# Designing a minibinder for a Halobacteriales universal stress protein

The target is a universal stress protein from Halobacteriales.

Target sequence: MYERILVPLDDSEESDAVLDHALDLAEAADARVRLLSVVDEKMMARDVTEDILFDRLEAAAEDTVEAGVATAEERGVDADGEVVHGKPYREILAAAEDADIVVIGTHGRRGVDKLLLGSVSEKVVRASPTPVLLVPVGRRGE

Starting binder sequence: MSRRAKLIKQLIKEAESLSVIFATGDEPGEQYDISVDSVEKAVDQLMRAGELNPGADTVYLIFRFKDGSETVVPMSKEEFERALREIRQ

Folding the sequences together gives this model.
């Protein structure tokens, strides 16, 4: 059913739950996983210190992806990782062109019923060239 | 059968519920709840919903599962119609 699963990651606890769900899917489908961390271009718009900030943000993104790959490999799932720079939703959509499904988190119980997703999730769902699996993460006291 | 048609058929069997949204451009239009009692019934209902929306250019299938996750499958109206015919065959 799926052969190539795209999993956008950041360093949040929500990304851990999304990755676990994506790895469950990969095991069931005998699929490979591509982990993507996006260094947001808004965080890089500075003057003379851009190279230093860029190196730090890129290193953090690389650590996030490497940790995700290690987690996938411990479960026997074939994975690779990539760090890109740009707007998160744009880079996710570009990577989705080469995926069979994208796995992302959502805080809502009804992700697309009225398209009340988070800003990145909403943009991805509306424009994705491929299926999007929405994983419920984070619950407010209920 | 195409990969998209196989995916839709499999998701109908696995989902707790299914909705379809027909959109024109960025404006979502009509939404329909589709029975997942059987693949045949789901496809019949999806085809009827598509016939009621001749002007739509984009279709979103929304499969919801018991664990609270959802799979959204976007398609052009043409891909939607082709996939349904493939499943019915």
């Amino acid at each position: 059913m799926y052969e190539r699963i795209l999993v956008p990651l950041d360093d949040s606890e929500e990304s851990d739950a999304v990755l676990d769900h994506a790895l469950d899917l990969a095991e069931a489908a005998d699929a490979r996983v591509r982990l993507l961390s996006v260094v947001d271009e808004k965080m890089m718009a500075r003057d003379v210190t851009e190279d230093i900030l860029f190196d730090r943000l890129e290193a953090a993104a690389e650590d996030t992806v490497e940790a995700g790959v290690a987690t996938a490999e411990e479960r026997g799932v074939d994975a690779d990782g990539e760090v890109v720079h740009g707007k998160p939703y744009r880079e996710i959509l570009a990577a989705a062109e080469d995926a069979d499904i994208v796995v992302i988190g959502t805080h809502g119980r009804r992700g697309v019923d009225k398209l009340l997703l988070g800003s990145v999730s909403e943009k991805v769902v509306r424009a994705s060239p491929t299926p999007v699996l929405l994983v419920p993460v984070g619950r407010r006291g209920e | 059968m195409s990969r998209r048609a196989k995916l839709i058929k499999q998701l109908i069997k696995e989902a707790e519920s299914l909705s379809v949204i027909f959109a024109t451009g960025d404006e979502p239009g009509e939404q329909y709840d589709i029975s997942v009692d059987s693949v045949e019934k789901a496809v019949d209902q999806l085809m009827r919903a598509g016939e009621l929306n001749p002007g739509a250019d984009t279709v979103y299938l929304i499969f919801r599962f018991k664990d609270g996750s959802e799979t959204v499958v976007p398609m052009s109206k043409e891909e939607f119609e082709r996939a349904l015919r493939e499943i019915r065959q």

All structures and effects on binding described here are inferred by computation, not observed in experiments.

## The fourth strand and its neighbors

What happens when Glu70Asp shortens a side chain on the binder's fourth strand? The candidate is predicted to bind more weakly than the starting design. Glu70 lies against the target's Arg110 and Leu134 and hydrogen-bonds to the backbone of Gly111. Aspartate keeps the Leu134 contacts, including a backbone-to-backbone hydrogen bond, but loses the other two. It may be too short to reach them, and it is generally a poor strand former.

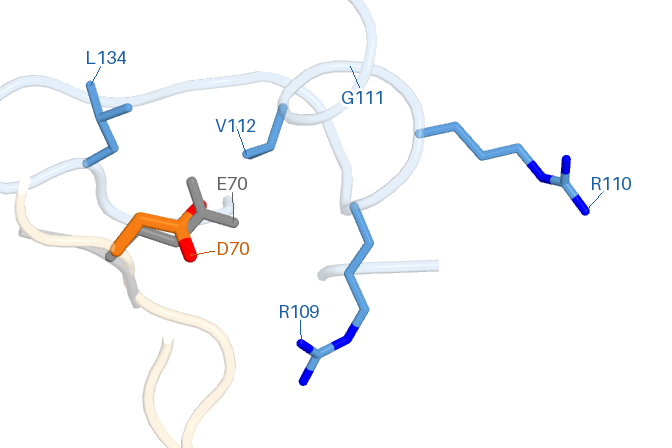
Glu70Asp near target Arg110, Gly111 and Leu134, with the old side chain gray, the new one orange and target residues blue. The close-ups each come from a single predicted structure, whose polar contacts are dashed; the text goes by what most predictions agree on, which may be fewer bonds.

What if Glu70Asp is combined with Arg4Met in the binder's first helix? This pair is expected to reduce affinity. Arg4 only grazes the target's Pro129 and Pro131, and methionine finds no lasting partner. Asp70 now touches target Val112 but again misses Arg110 and Gly111, so the aspartate could account for the result by itself.

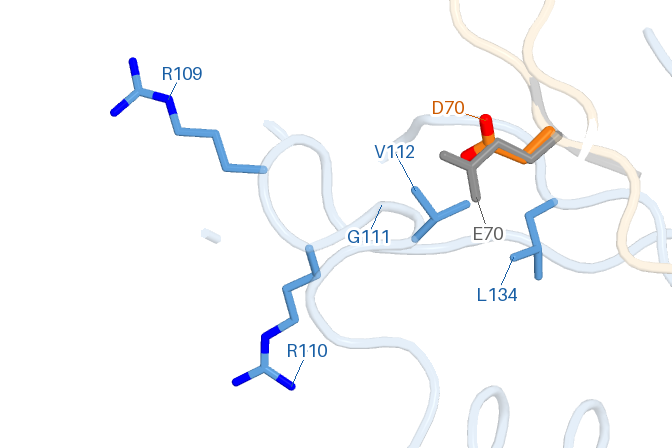
Glu70Asp beside target Arg110, Gly111, Val112 and Leu134.

How does the binder take Asp26Leu, in a loop, together with Val72Leu, in the fourth strand? They are predicted to destabilize the complex greatly. Position 26 loses its backbone hydrogen bond to target Arg126. Leu72 keeps valine's backbone pairing with target Val132 and its contact with Val112, but leaves Val125. The binder's Tyr60 also loses its hydrogen bond to the Arg126 backbone. Either replacement, or both, could be responsible.

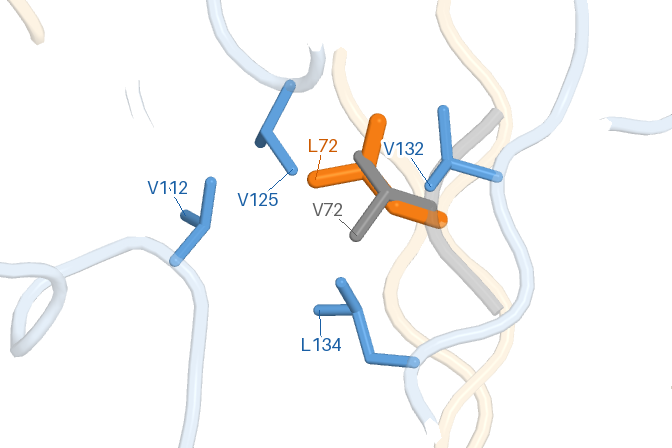
Val72Leu among target Val112, Val125, Val132 and Leu134.

And what of Val72Asp alone? It is expected to reduce affinity sharply. The candidate cannot be placed on the target with confidence, so its contacts are unknown. Valine sits against the target's Val112 and Val125, and a carboxylate there would probably give up water without finding a polar partner.

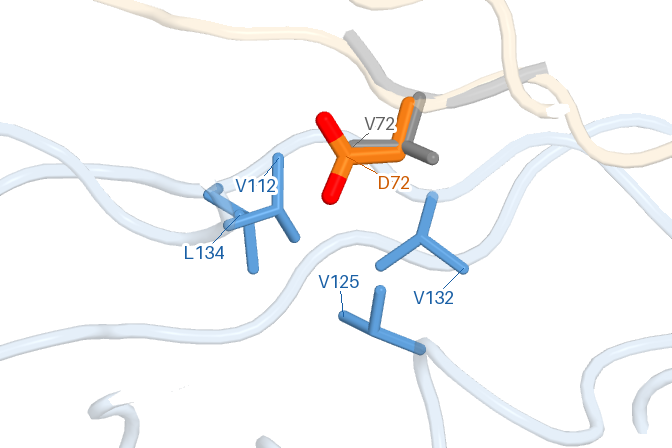
Val72Asp, overlaid on the earlier design's pose, with target Val112, Val125, Val132 and Leu134.

What does Tyr60Ile do on the binder's third strand? This candidate is predicted to bind far more weakly. Tyrosine rests against target Arg126 and hydrogen-bonds to its backbone, while isoleucine makes no persistent contact. Being hydrophobic and suited to a strand is apparently not enough here. The ring, the hydroxyl or both may be what is missed.

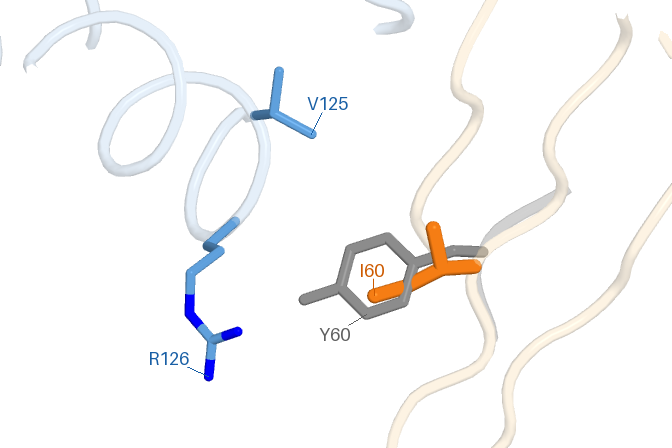
Tyr60Ile next to target Val125 and Arg126.

## The first helix and the target's N-terminus

How does Leu7Asp fare in the binder's first helix? It is predicted to destabilize the complex. Leucine nestles against the target's Met1 and Tyr2, which aspartate scarcely reaches. Contacts shift elsewhere too, including a new hydrogen bond from binder Arg4 to the backbone of target Pro129, but the likeliest cause is a short, charged group facing a nonpolar patch.

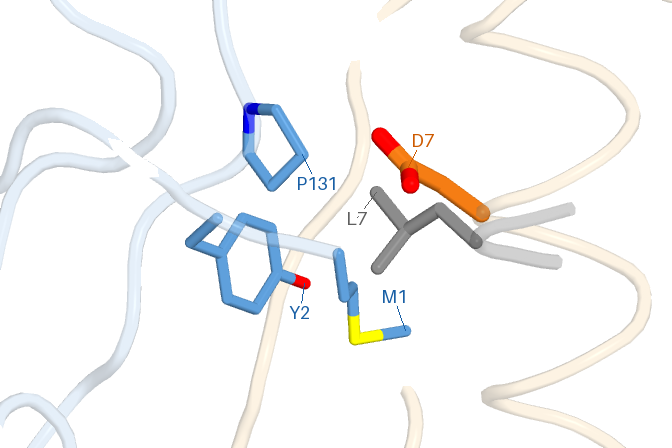
Leu7Asp with target Met1, Tyr2 and Pro131.

What about Arg3His, one turn earlier in that helix? Affinity is expected to stay about the same. Arginine forms salt bridges with the target's Glu3 and Asp100, and histidine holds no regular contact. Exposed salt bridges often contribute little because water competes for the charges. The replacement also removes a positive charge from beside the target's own Arg4, which may offset the loss. The starting design remains the best design so far.

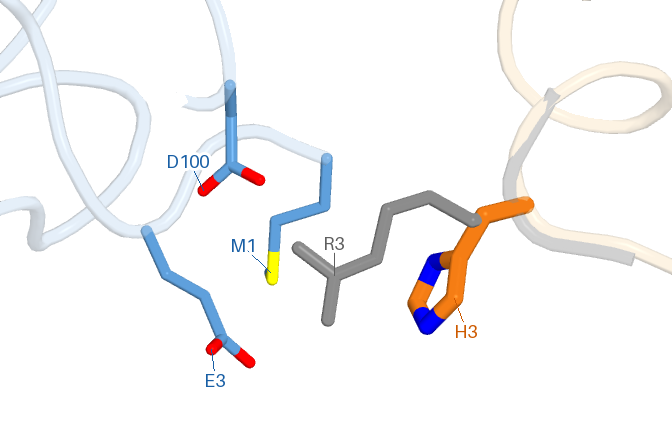
Arg3His with target Met1, Glu3 and Asp100.

What comes of pairing Leu7Val with Thr58Lys on the third strand? The candidate is predicted to bind more tightly and becomes the best design so far, so both replacements carry forward. Val7 preserves the contacts with target Met1 and Tyr2. Lys58 reaches the backbone of target Arg126 with a hydrogen bond, where threonine had no stable contact. The binder's Tyr60 also picks up target Leu115, and its Pro74 moves from target Thr130 to Ser128. Since the replacements arrive together, neither can claim the gain.

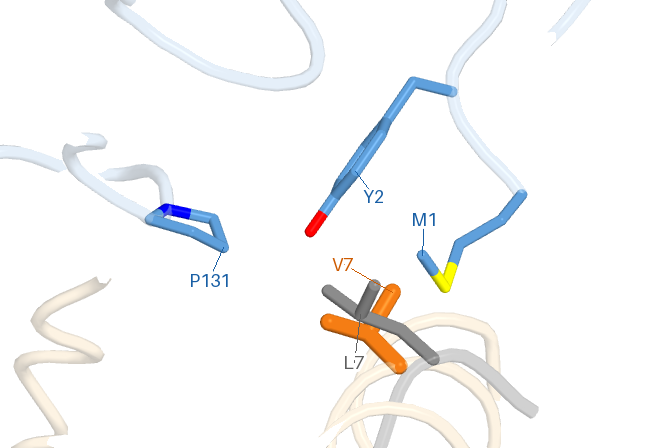
Leu7Val with target Met1, Tyr2 and Pro131.

## The surface around target Arg126

What does Tyr60Glu do to this design? It is predicted to destabilize the complex severely. An acid might seem a natural partner for target Arg126, yet Glu60 engages nothing consistently. Tyrosine's packing on Leu115 and Arg126 disappears along with its hydrogen bond. Binder Lys58, Val72 and Pro74 lose contacts too, and a new salt bridge from binder Glu70 to target Arg109 evidently does not compensate.

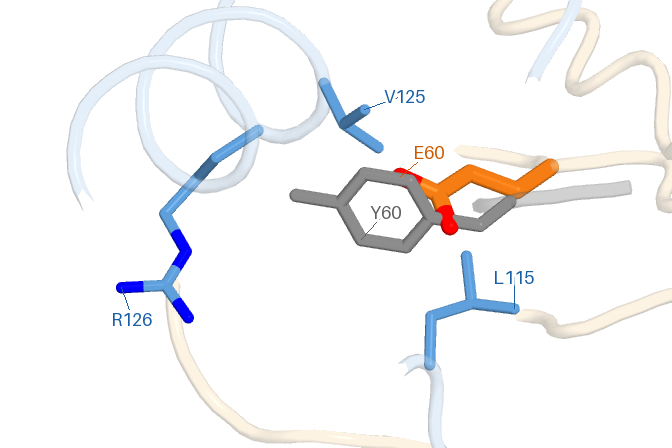
Tyr60Glu facing target Leu115, Val125 and Arg126.

What about Pro28Leu, on the binder's second strand? It is expected to enhance affinity, and it joins the best design so far. Proline has no sustained contact with the target, whereas leucine lies against Arg126. Arginine's charged tip sits on a hydrocarbon stem, and covering that stem with a nonpolar side chain plausibly explains the gain.

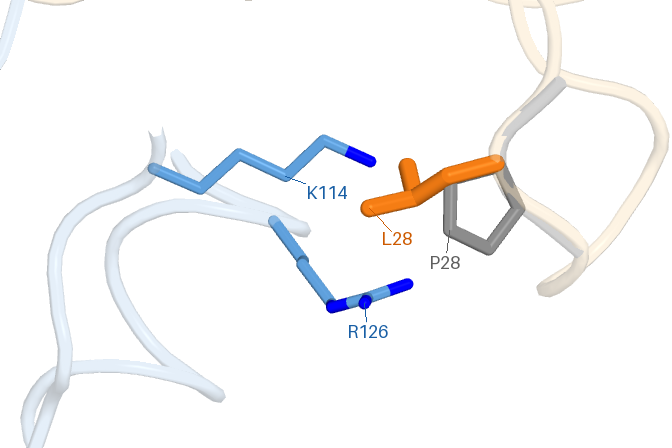
Pro28Leu near target Lys114 and Arg126.

What follows from Tyr60Phe, which removes only the hydroxyl? The candidate is predicted to bind about as tightly as the best design so far and is not adopted. Phenylalanine gives up the hydrogen bond to the backbone of target Arg126 but still packs against that residue. Set beside isoleucine and glutamate, this suggests that the aromatic ring does most of the work.

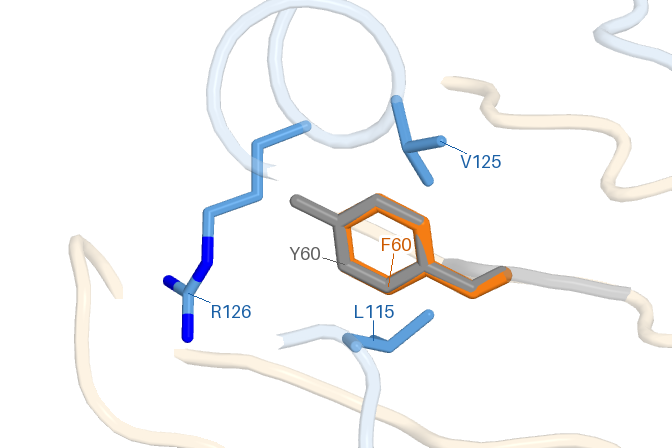
Tyr60Phe facing target Leu115, Val125 and Arg126.

## Along the paired strands

How do Glu70Lys and Val72Ile behave together? They are predicted to leave the stability of the complex essentially unchanged. In the best design so far, Glu70 holds the target only through its backbone bond to Leu134, and lysine does the same despite its opposite charge. Ile72 retains valine's contacts with target Val125 and Val132 and adds Leu134. Both seem tolerated, though opposing effects could cancel.

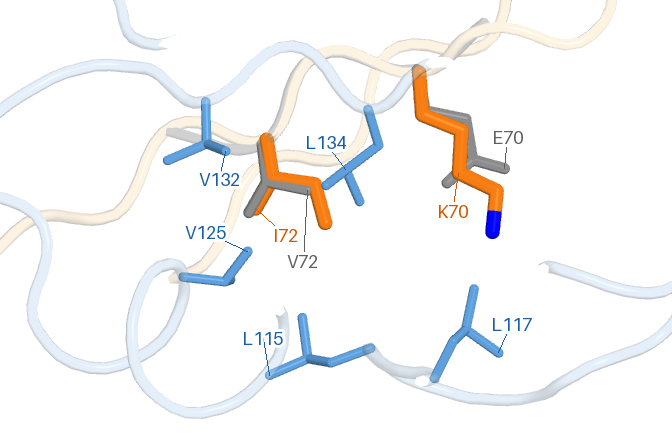
Glu70Lys and Val72Ile with target Leu115, Val125, Val132 and Leu134.

What if Glu70Leu puts a nonpolar side chain there? Little change in affinity is expected. Leucine keeps the backbone bond to target Leu134 and adds packing against Val112 and Leu134. The acid therefore looks dispensable in this design, but the contacts do not explain why the extra packing brings no benefit.

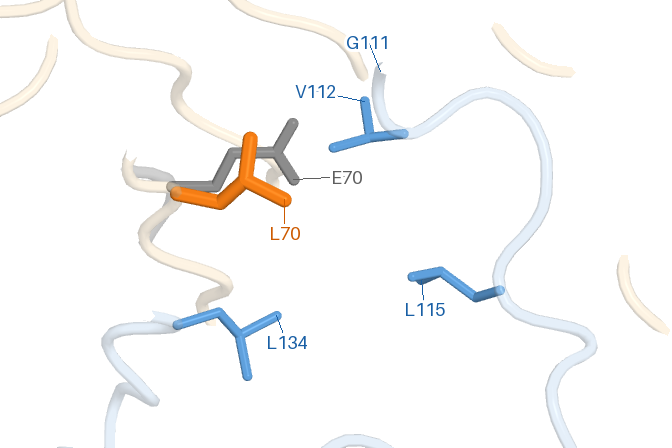
Glu70Leu beside target Val112, Leu115 and Leu134.

What does Pro74Ser do farther along the strand? This candidate is predicted to bind more weakly. Proline rests on target Ser128, and serine exchanges that contact for a hydrogen bond to the backbone of Arg126. Binder Val7 also slips off target Tyr2. The new bond may not repay the loss of proline's nonpolar bulk.

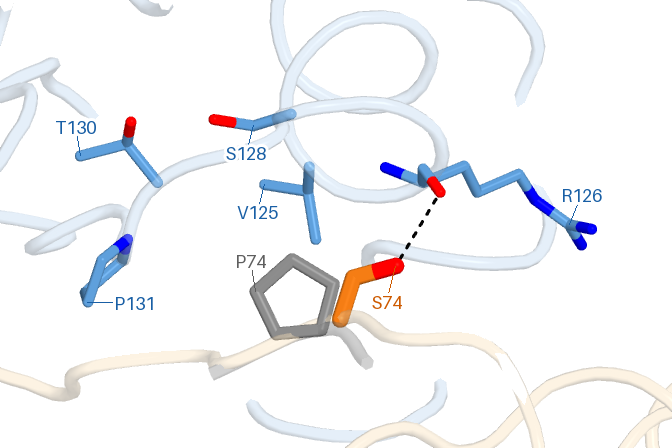
Pro74Ser near target Val125, Arg126, Ser128 and Thr130.

And if Glu70Ala trims that side chain to a methyl group? The replacement is predicted to stabilize the complex and is taken into the best design so far. Alanine keeps the backbone bond to target Leu134 and touches Val112. More tellingly, the binder's Ile21, Ile62 and Val72 all gain contact with target Leu115. A small, uncharged residue may let the surfaces settle together in a way that leucine's bulk and aspartate's charge do not.

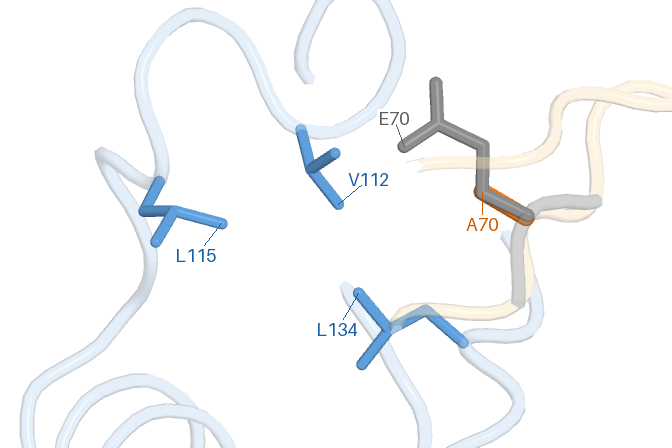
Glu70Ala with target Val112, Leu115 and Leu134.

How does Pro74Thr compare with this design? It is expected to leave affinity roughly where it is, and proline stays. Threonine trades the contact with target Ser128 for a hydrogen bond to the backbone of Val125. Binder Tyr60 loses its hydrogen bond, and binder Val72 leaves target Leu115. Threonine's methyl group may supply some bulk that serine lacks, although the two are tested in different designs.

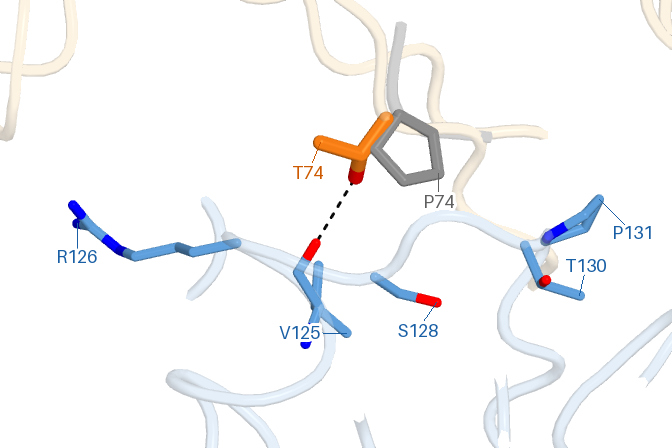
Pro74Thr near target Val125, Arg126, Ser128 and Thr130.

## The contacts at Met1, Tyr2 and Arg126

What happens when Val7Leu restores the original helix residue? The candidate is predicted to bind about equally well, so valine remains. Both side chains lie against the target's Met1 and Tyr2, and binder Pro74 regains its contact with target Thr130. Given the result with aspartate, nonpolar character seems to matter more here than exact size.

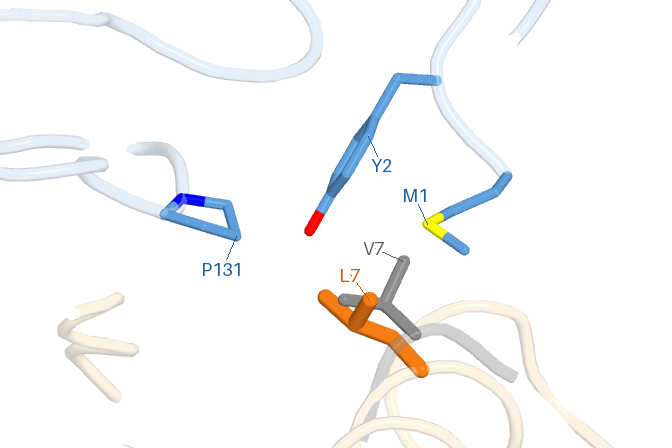
Val7Leu with target Met1, Tyr2 and Pro131.

What does Lys58Asn do on the third strand? It is predicted to have no appreciable effect on the stability of the complex, and lysine is kept. Asparagine loses the hydrogen bond to the backbone of target Arg126 and makes no other lasting contact, so that bond appears optional here. Neither Val7 nor Lys58 proves individually necessary in this design, which leaves their earlier joint gain unexplained.

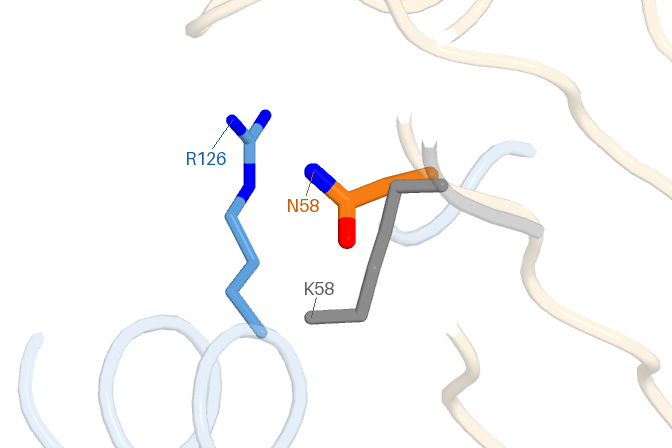
Lys58Asn beside target Arg126.

## What this target wants from a binder

The best design overall carries Leu7Val, Pro28Leu, Thr58Lys and Glu70Ala. It is predicted to bind far more tightly than the starting design, and its interface is modelled with confidence.

Final binder sequence: MSRRAKVIKQLIKEAESLSVIFATGDELGEQYDISVDSVEKAVDQLMRAGELNPGADKVYLIFRFKDGSATVVPMSKEEFERALREIRQ

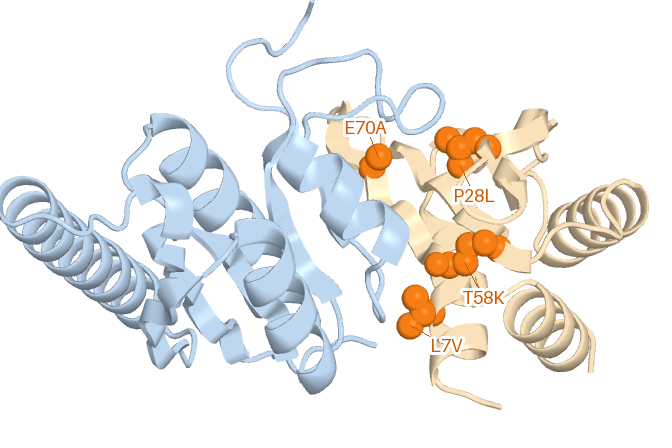
The whole final complex, with the target pale blue, the binder pale orange and the side chains that differ from the start as orange spheres.

The predictions favor a binder strand that pairs with the target's backbone, through position 70 to Leu134 and position 72 to Val132. At binder position 72 they favor a branched, nonpolar side chain against target Leu115 and Val125: valine, or possibly isoleucine. At position 70, alanine does best, and it accompanies a cluster of binder side chains around target Leu115.

Around target Arg126, they favor packing, with an aromatic ring at binder position 60 and leucine at 28. The hydrogen bonds from the Tyr60 and Lys58 side chains each appear expendable, as do the salt bridges of binder Arg3. The backbone bond from binder Asp26 persists in the final design, though its value is never isolated. At the target's Met1 and Tyr2, valine or leucine suits binder position 7, while proline or threonine serves at position 74.

The predictions argue against aspartate at binder positions 7, 70 and 72, isoleucine or glutamate at 60, serine at 74, and the combination of leucines at 26 and 72. Overall, they favor well-fitted nonpolar side chains around the paired strands more than added charges or side-chain hydrogen bonds.